# Designing a minibinder against a C-type lysozyme inhibitor domain

The target is a C-type lysozyme inhibitor domain-containing protein from Pseudomonadota, and the sequence used may be just one domain of it. Its binding site is a patch of β-strands and adjoining loops that mixes hydrophobic side chains with charged groups and accessible backbone.

Target sequence: MKYWILGLSLMVMACSHSVDVKDQASYKCGDQIIRVTVLNDNSMIVRANGIDHVLTKVASPAGEKYEDAVSQVSFTKQDGEFYLGMQGRNYPLCLKIK

Starting binder, a helical protein of 88 residues: PSFAEQVEEVIRQLRRAANERDRIAFARAVSAVRHLAAAELERIAQRNPRLARELRRQLAFLYQPEDNRPAHIIRRTEEFLEAWRASQ

A model of the two together, with the target as the first chain:
Amino acid sequence: MKYWILGLSLMVMACSHSVDVKDQASYKCGDQIIRVTVLNDNSMIVRANGIDHVLTKVASPAGEKYEDAVSQVSFTKQDGEFYLGMQGRNYPLCLKIK
Amino acid sequence: PSFAEQVEEVIRQLRRAANERDRIAFARAVSAVRHLAAAELERIAQRNPRLARELRRQLAFLYQPEDNRPAHIIRRTEEFLEAWRASQ
Repeated sequence: MKYWILGLSLMVMACSHSVDVKDQASYKCGDQIIRVTVLNDNSMIVRANGIDHVLTKVASPAGEKYEDAVSQVSFTKQDGEFYLGMQGRNYPLCLKIK
Repeated sequence: PSFAEQVEEVIRQLRRAANERDRIAFARAVSAVRHLAAAELERIAQRNPRLARELRRQLAFLYQPEDNRPAHIIRRTEEFLEAWRASQ
């Protein structure tokens, strides 16, 4: 895949300059800093305290919620706002870091 | 496949991902270990809650932030499997 993209080189240079690199973003949720990597429509990785958690999408009455019940991590997007849950604690509103 | 065989396969996946420096594959394999172990320990807890608590303590290191290097995670996962085997 990576080498295939390199083979398409002509207008790809211009397209590469305009294409989003990856669905990754960092957030500060109170004192907790996390990095979120979207894998597909139904899963993401949340990295917190140097540990990666694979979250899967679950049913939510509003917005989108991802969780891993085993590691007790959740990430919720609702009305343009982002919320982190870890170890049963609900963190303050997450602010995206650029 | 048996629980031991499933964990052994995930350990191979952890090693492969570490050797290839594939952070996503490594994270997925760690998640697989957590889920396999949680399901097995729930089954054990139905018969022997004390043993399940002891084995859960063997996994506590997976959630500790002090050392999350791949080699450490792999070694501790192998140690867990050995502790599980000794308890069977």

The binder's second helix lies along the target's Leu39, Ile45, Asp52, Val54, Asp68 and Val70. Its third helix reaches target Ser71, and the loop that follows reaches target Gly50. Nothing here is measured: every structure and every effect on binding is a computed prediction.

Each design mutates the parent, meaning the best binder so far, and is compared with it.

## Design 1: Ser31→Thr/Arg34→Leu

Predicted binding is greatly reduced, and the model cannot place the binder reliably. In the parent's second helix, Ser31 rests against target Val54 and Arg34 hydrogen-bonds to the backbone of target Asp52. Leucine's side chain cannot make that bond, and threonine adds a branch beside Val54. Either could be responsible.

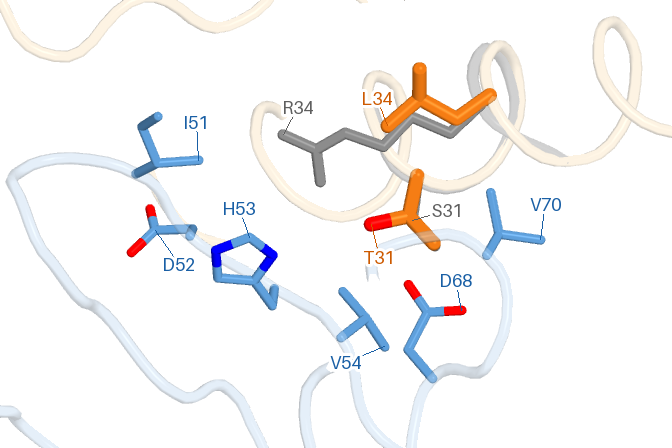
Ser31→Thr/Arg34→Leu, laid onto the parent's pose near target Asp52, His53 and Val54, with old side chains gray, new ones orange and target residues blue. Only one of the repeated predictions is pictured each time, with dashes for its possible hydrogen bonds; the discussion ignores those that don't recur across predictions.

## Design 2: Pro65→Gly

Predicted binding is essentially unchanged, and the parent stays. Pro65, in the loop after the binder's third helix, only grazes target Ile51, while glycine grazes both Ile51 and Asn49. With so little contact in this parent, the ring seems to offer little to lose.

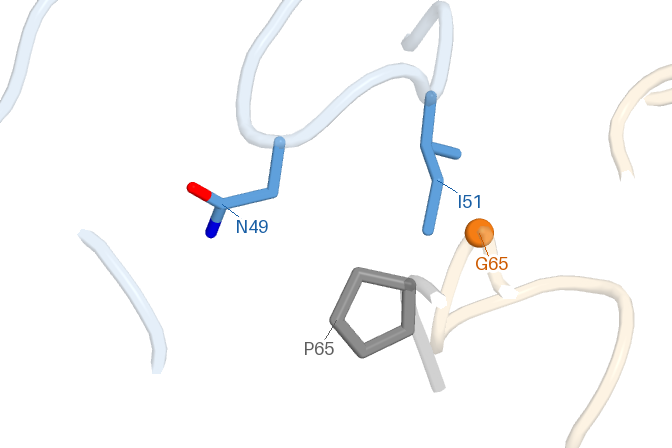
Pro65→Gly beside target Asn49 and Ile51.

## Design 3: Arg28→Val/His35→Met

The pair is predicted to impair binding severely, leaving no dependable complex. Binder Arg28 only skims target Leu39, Asn40, Ser43 and Val54, but His35 hydrogen-bonds to target Asp68 and leans on Val70. Methionine cannot donate that bond, a plausible cause, though valine may contribute.

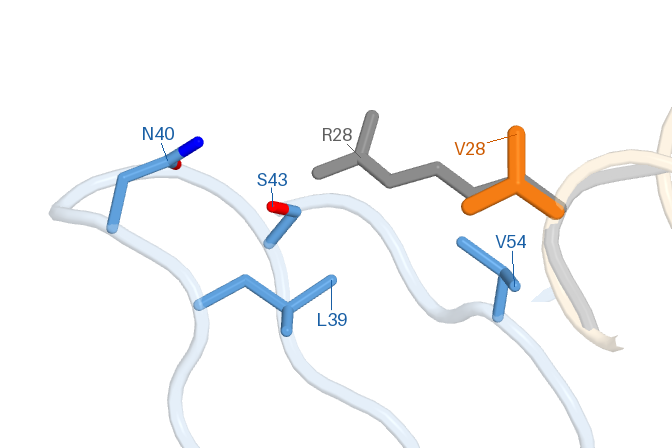
Arg28→Val, laid onto the parent's pose near target Leu39, Asn40, Ser43 and Val54.

## Design 4: Ala27→Thr

Predicted binding falls sharply. Ala27, in the second helix, sits against target Asp52. Threonine keeps that contact and reaches target Ile45, but binder Ile24 loses its own contact with Ile45. The branched side chain appears to gain its contact at a neighbor's expense.

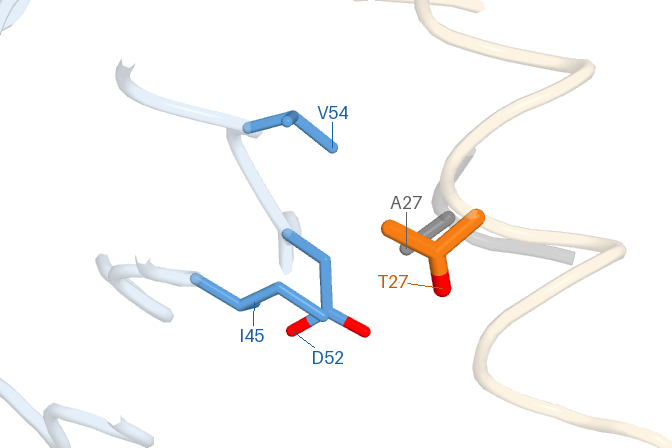
Ala27→Thr among target Ile45, Asp52 and Val54.

## Design 5: Ala27→Ile/Ala38→Glu

Predicted binding is far weaker, and the binder's placement becomes uncertain. The parent's two alanines fit against target Asp52 and Val70, respectively. Isoleucine may crowd position 27, as threonine seems to, while glutamate would put a charge beside a hydrophobic valine. Their effects cannot be separated.

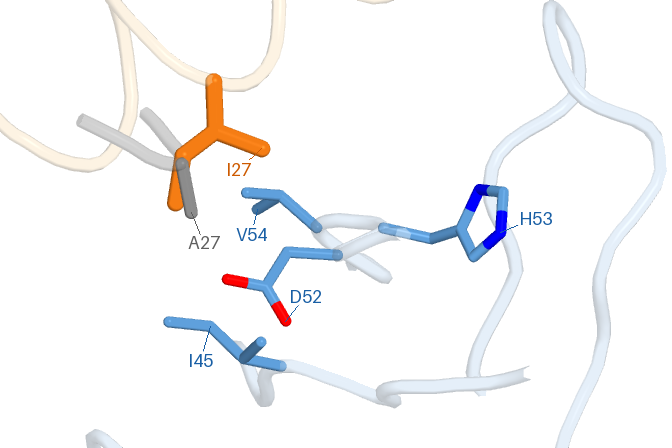
Ala27→Ile near target Ile45, Asp52, His53 and Val54.

## Design 6: Arg23→Gln

This mutation is predicted to improve binding, and the design becomes the parent. Arg23, early in the binder's second helix, holds a positive charge close to target Arg47. Glutamine is polar but neutral, and makes only light contact with target Asp52. The gain probably comes from relieving repulsion.

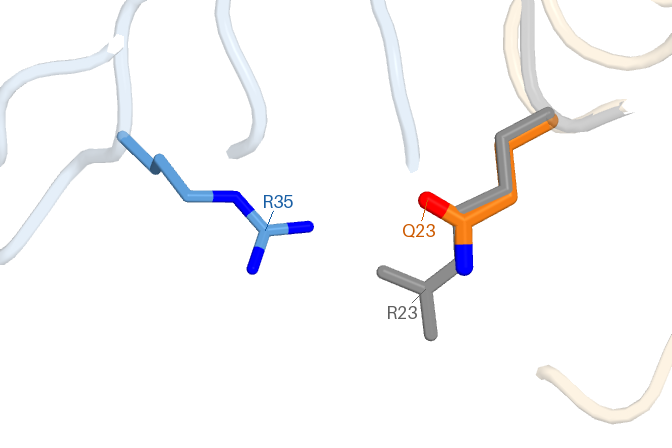
Arg23→Gln, with the old binder laid onto the new pose and target Arg35 drawn.

## Design 7: Ile24→Met

Methionine is predicted to impair binding badly, and no trustworthy complex emerges. In this parent, Ile24 nestles among target Val19, Leu39 and Ile45. Methionine is also hydrophobic, but longer, unbranched and more flexible, which suggests that shape matters in this cluster.

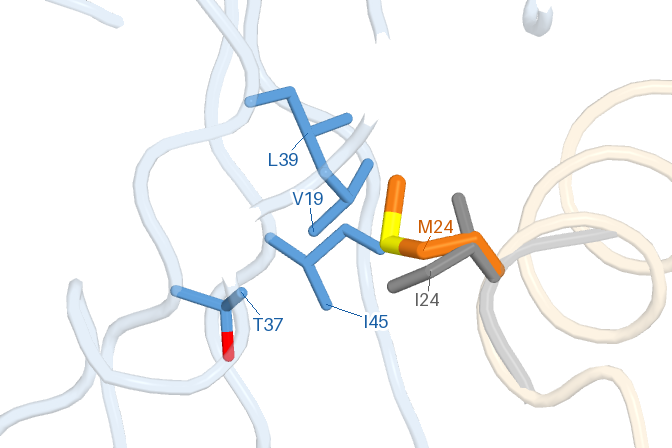
Ile24→Met, laid onto the parent's pose near target Val19, Thr37, Leu39 and Ile45.

## Design 8: Leu62→Asn

Predicted binding drops steeply, with the binding mode left unresolved. Leu62, in the third helix, only brushes target Ile51, too little to explain the loss. The leucine may instead support the binder's own fold in a way that polar asparagine cannot.

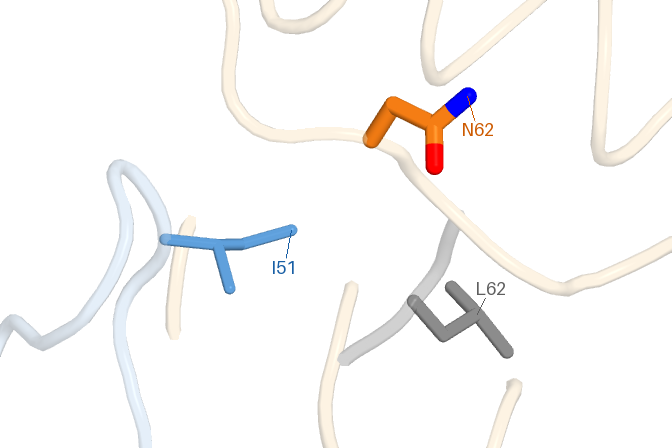
Leu62→Asn, laid onto the parent's pose beside target Ile51.

## Design 9: Ala38→Lys/Ile73→Leu

Together these are predicted to impair binding greatly. Lysine keeps the alanine's contact with target Val70, and leucine, in the binder's fourth helix, turns a faint contact with target Ile51 into a firmer one. The contacts do not explain the outcome, although a long, charged side chain may suit Val70 poorly.

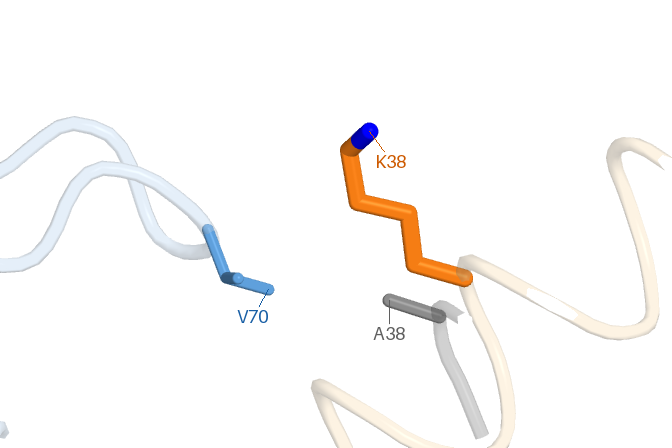
Ala38→Lys beside target Val70.

## Design 10: Ile24→Thr

Predicted binding is much reduced, and the binder has no reliable placement. Threonine keeps isoleucine's branching but is smaller and carries a hydroxyl, a poor match for target Val19, Leu39 and Ile45. Taken with the methionine result, this suggests that the position needs both hydrophobic bulk and a particular shape.

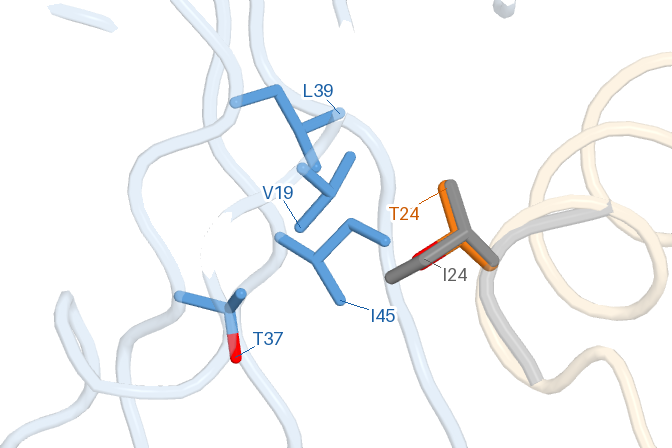
Ile24→Thr, laid onto the parent's pose near target Val19, Thr37, Leu39 and Ile45.

## Design 11: Leu62→Phe

Predicted binding suffers a large loss. Phenylalanine touches target Ile51 as lightly as leucine does, yet the binder settles in a different position. Since both a polar and a larger aromatic replacement fare poorly, leucine's particular fit may help set the binder's geometry.

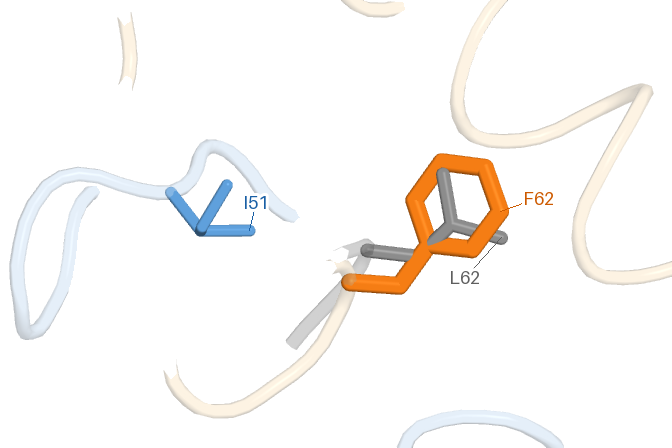
Leu62→Phe beside target Ile51.

## Design 12: His35→Asp/Phe61→Met

The combination is predicted to impair binding heavily, and the modelled complex is unreliable. Aspartate would replace the histidine's hydrogen bond to target Asp68 with a like charge, and offers less surface to Val70. Phe61, in the third helix, only skirts target Ile51. Position 35 is the likelier cause, but is not tested alone.

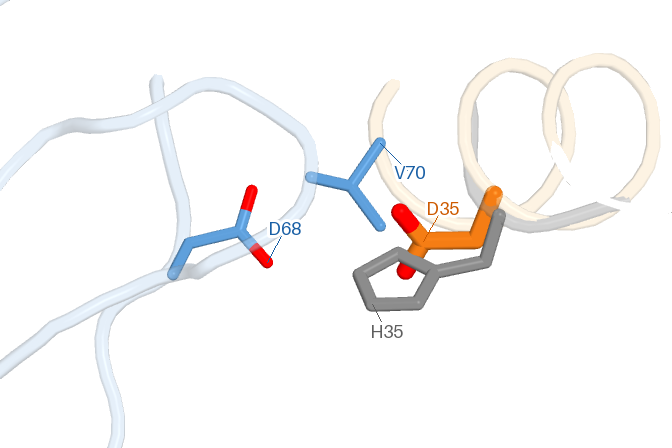
His35→Asp, laid onto the parent's pose near target Asp68 and Val70.

## Design 13: Pro65→Lys

Predicted binding is strongly reduced. In the current parent, Pro65 sits firmly against target Ile51, closer company than in design 2. Lysine makes only glancing contacts with target Asn49 and Ile51, and the binder moves. A flexible, charged chain apparently cannot stand in for the compact ring.

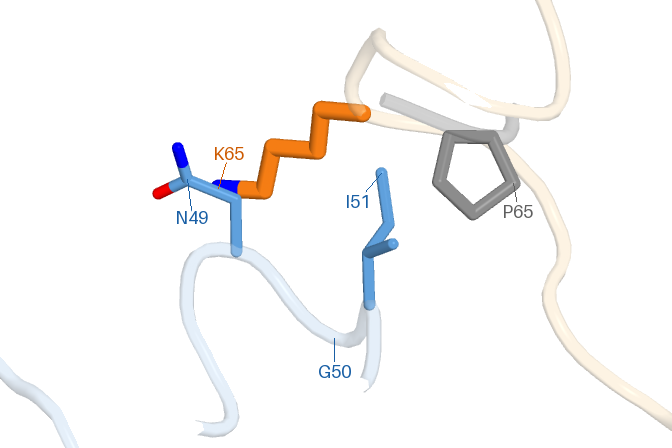
Pro65→Lys near target Asn49, Gly50 and Ile51.

## Design 14: Ser31→Asn/Glu54→Arg

Predicted binding is improved, and both mutations pass into the new parent. Asparagine rests against target Val54, as serine does. Binder position 54, in the third helix, makes no lasting target contact with either side chain. The contacts leave the gain unexplained: it could reflect a better fit at 31, the charge reversal at 54, or both.

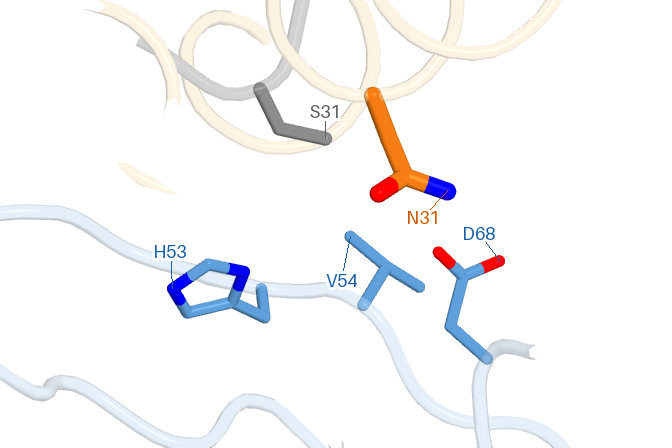
Ser31→Asn near target His53, Val54 and Asp68.

## Design 15: Arg28→Pro/Asn68→Arg

Predicted binding declines drastically, with no settled binding mode. Arg28 has only slight contact with target Leu39 and Val54, but proline is liable to distort the binder's second helix. In the binder's loop, Asn68 lies against target Gly50 and hydrogen-bonds to its backbone, a close fit that the much longer arginine may not reproduce. Either change could account for the loss.

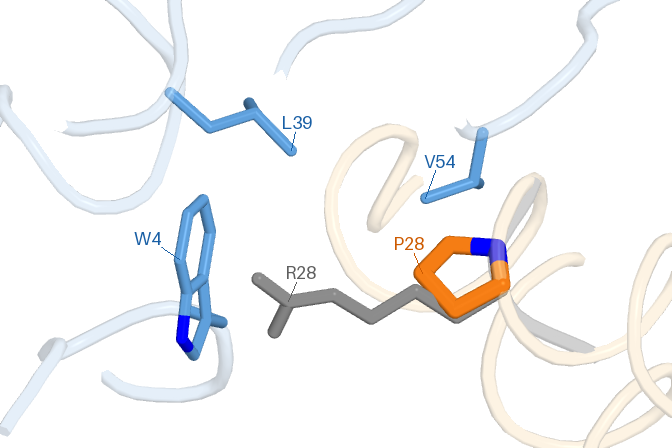
Arg28→Pro, laid onto the parent's pose with target Trp4, Leu39 and Val54.

## Design 16: Arg28→Tyr/Arg34→Lys

This pair is predicted to impair binding, though less than the earlier losses. Tyrosine makes fuller contact with target Leu39 and Val54 than arginine does. Lysine keeps the hydrogen bond to the target's Asp52 backbone and adds bonds to His53 and Ser71, but gives up Arg34's packing against His53. The contacts look richer and do not reveal which mutation costs more.

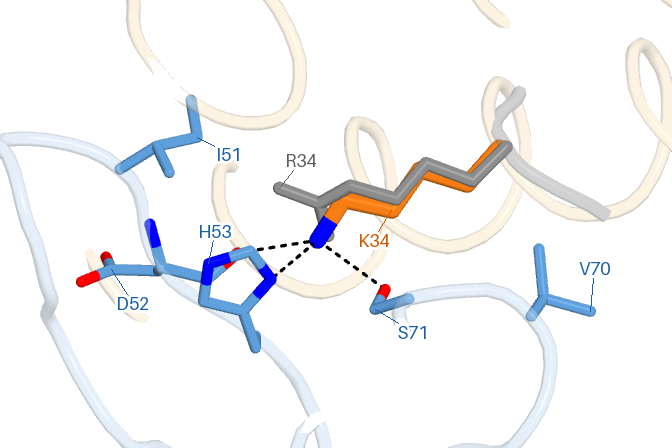
Arg34→Lys near target Asp52, His53, Val70 and Ser71.

## Design 17: Asn31→Lys

Lysine is predicted to impair binding severely, and the binder cannot be docked with confidence. Asn31 lies against target Val54, where serine also fits. A long, charged side chain is probably hard to accommodate in this closely apposed stretch of the second helix.

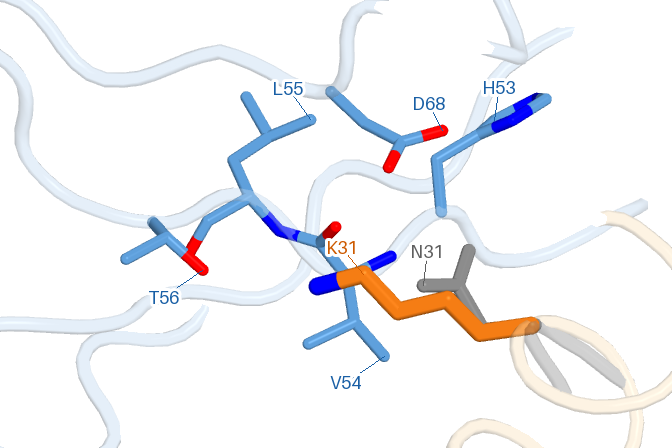
Asn31→Lys, laid onto the parent's pose near target His53, Val54, Thr56 and Asp68.

## Design 18: Pro65→Gly

Predicted binding is greatly reduced, and the complex becomes uncertain. The same mutation is neutral in design 2, where proline only grazes target Ile51. Here the ring presses against Ile51, so glycine removes real packing and probably loosens the loop too. A mutation's effect can depend on its parent.

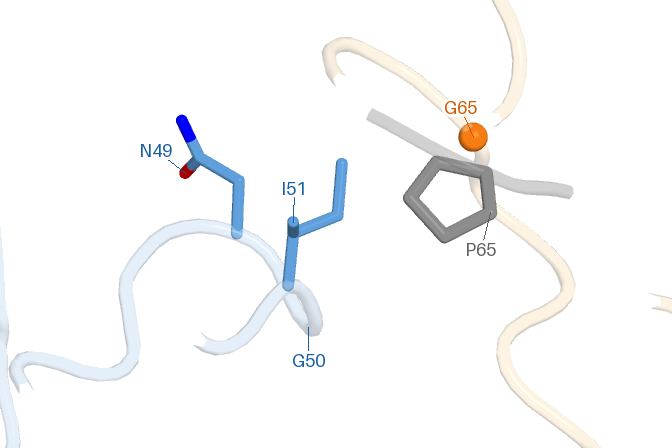
Pro65→Gly near target Asn49, Gly50 and Ile51.

## Design 19: Arg28→Phe

Phenylalanine is predicted to improve binding, and is kept. Its ring lies against target Leu39 and Val54, which arginine only skims. The binder also repositions, bringing its Ala27 against target Ile45 and its Val30 against target Ile51. An uncharged ring plausibly suits this hydrophobic patch better. Tyrosine reaches the same patch in design 16, so that loss may stem from its hydroxyl or from the accompanying Arg34→Lys.

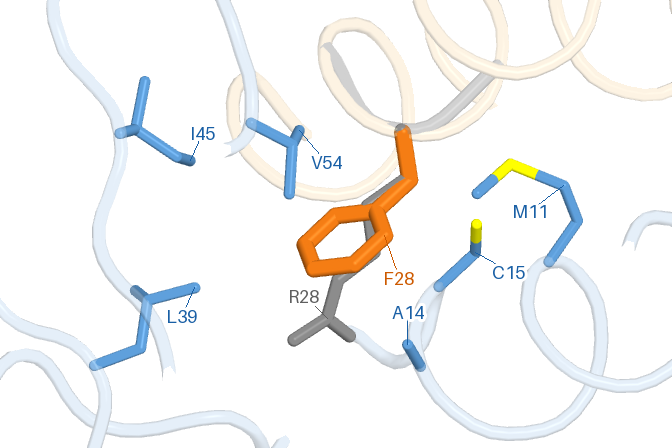
Arg28→Phe, with the old binder laid onto the new pose near target Leu39, Ile45 and Val54.

## The resulting binder

Design 19 is the best overall, carrying Arg23→Gln/Arg28→Phe/Ser31→Asn/Glu54→Arg. Its predicted binding is far better than that of the starting binder, and its interface is modelled with confidence.

Final sequence: PSFAEQVEEVIRQLRRAANERDQIAFAFAVNAVRHLAAAELERIAQRNPRLARRLRRQLAFLYQPEDNRPAHIIRRTEEFLEAWRASQ

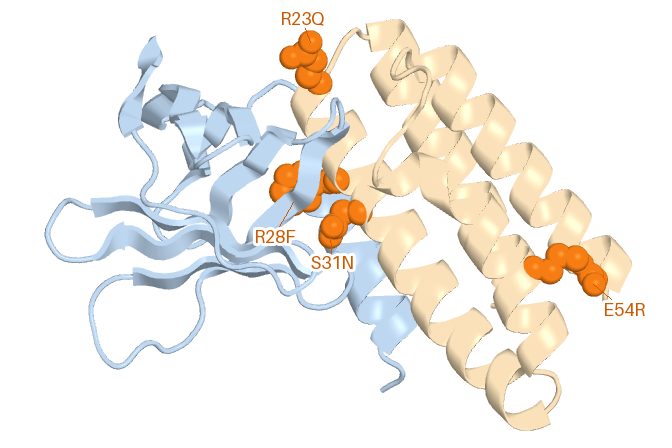
The whole final complex, with the target pale blue, the binder pale orange and side chains that differ from the start as orange spheres.

## What this target wants from a binder

The predictions favor a second helix whose hydrophobic side chains match the target's: isoleucine at binder position 24 against Val19, Leu39 and Ile45, phenylalanine at 28 against Leu39 and Val54, and valine at 30 against Ile51. They favor small residues between these, with alanine at 27 and a short polar side chain such as asparagine at 31. Alanine at 38 suits target Val70, though its replacements are tested only in pairs.

Polar contacts complete the modelled interface. Binder Arg34 and Asn68 bond to the backbone of target Asp52 and Gly50, respectively, and binder His35 bonds to target Asp68. Every design altering one of these three is predicted to bind worse, but each also carries a second mutation. Binder Asp22 adds a bond to target His17, while binder Tyr63, Gln64 and Pro65 rest against target Ser71, Asn49 and Ile51.

The predictions favor avoiding positive charge at 23 near target Arg47, added bulk at 27, lysine at 31, and replacement of Ile24. They also favor keeping Leu62 despite its slight contact, and Pro65 once it sits against target Ile51.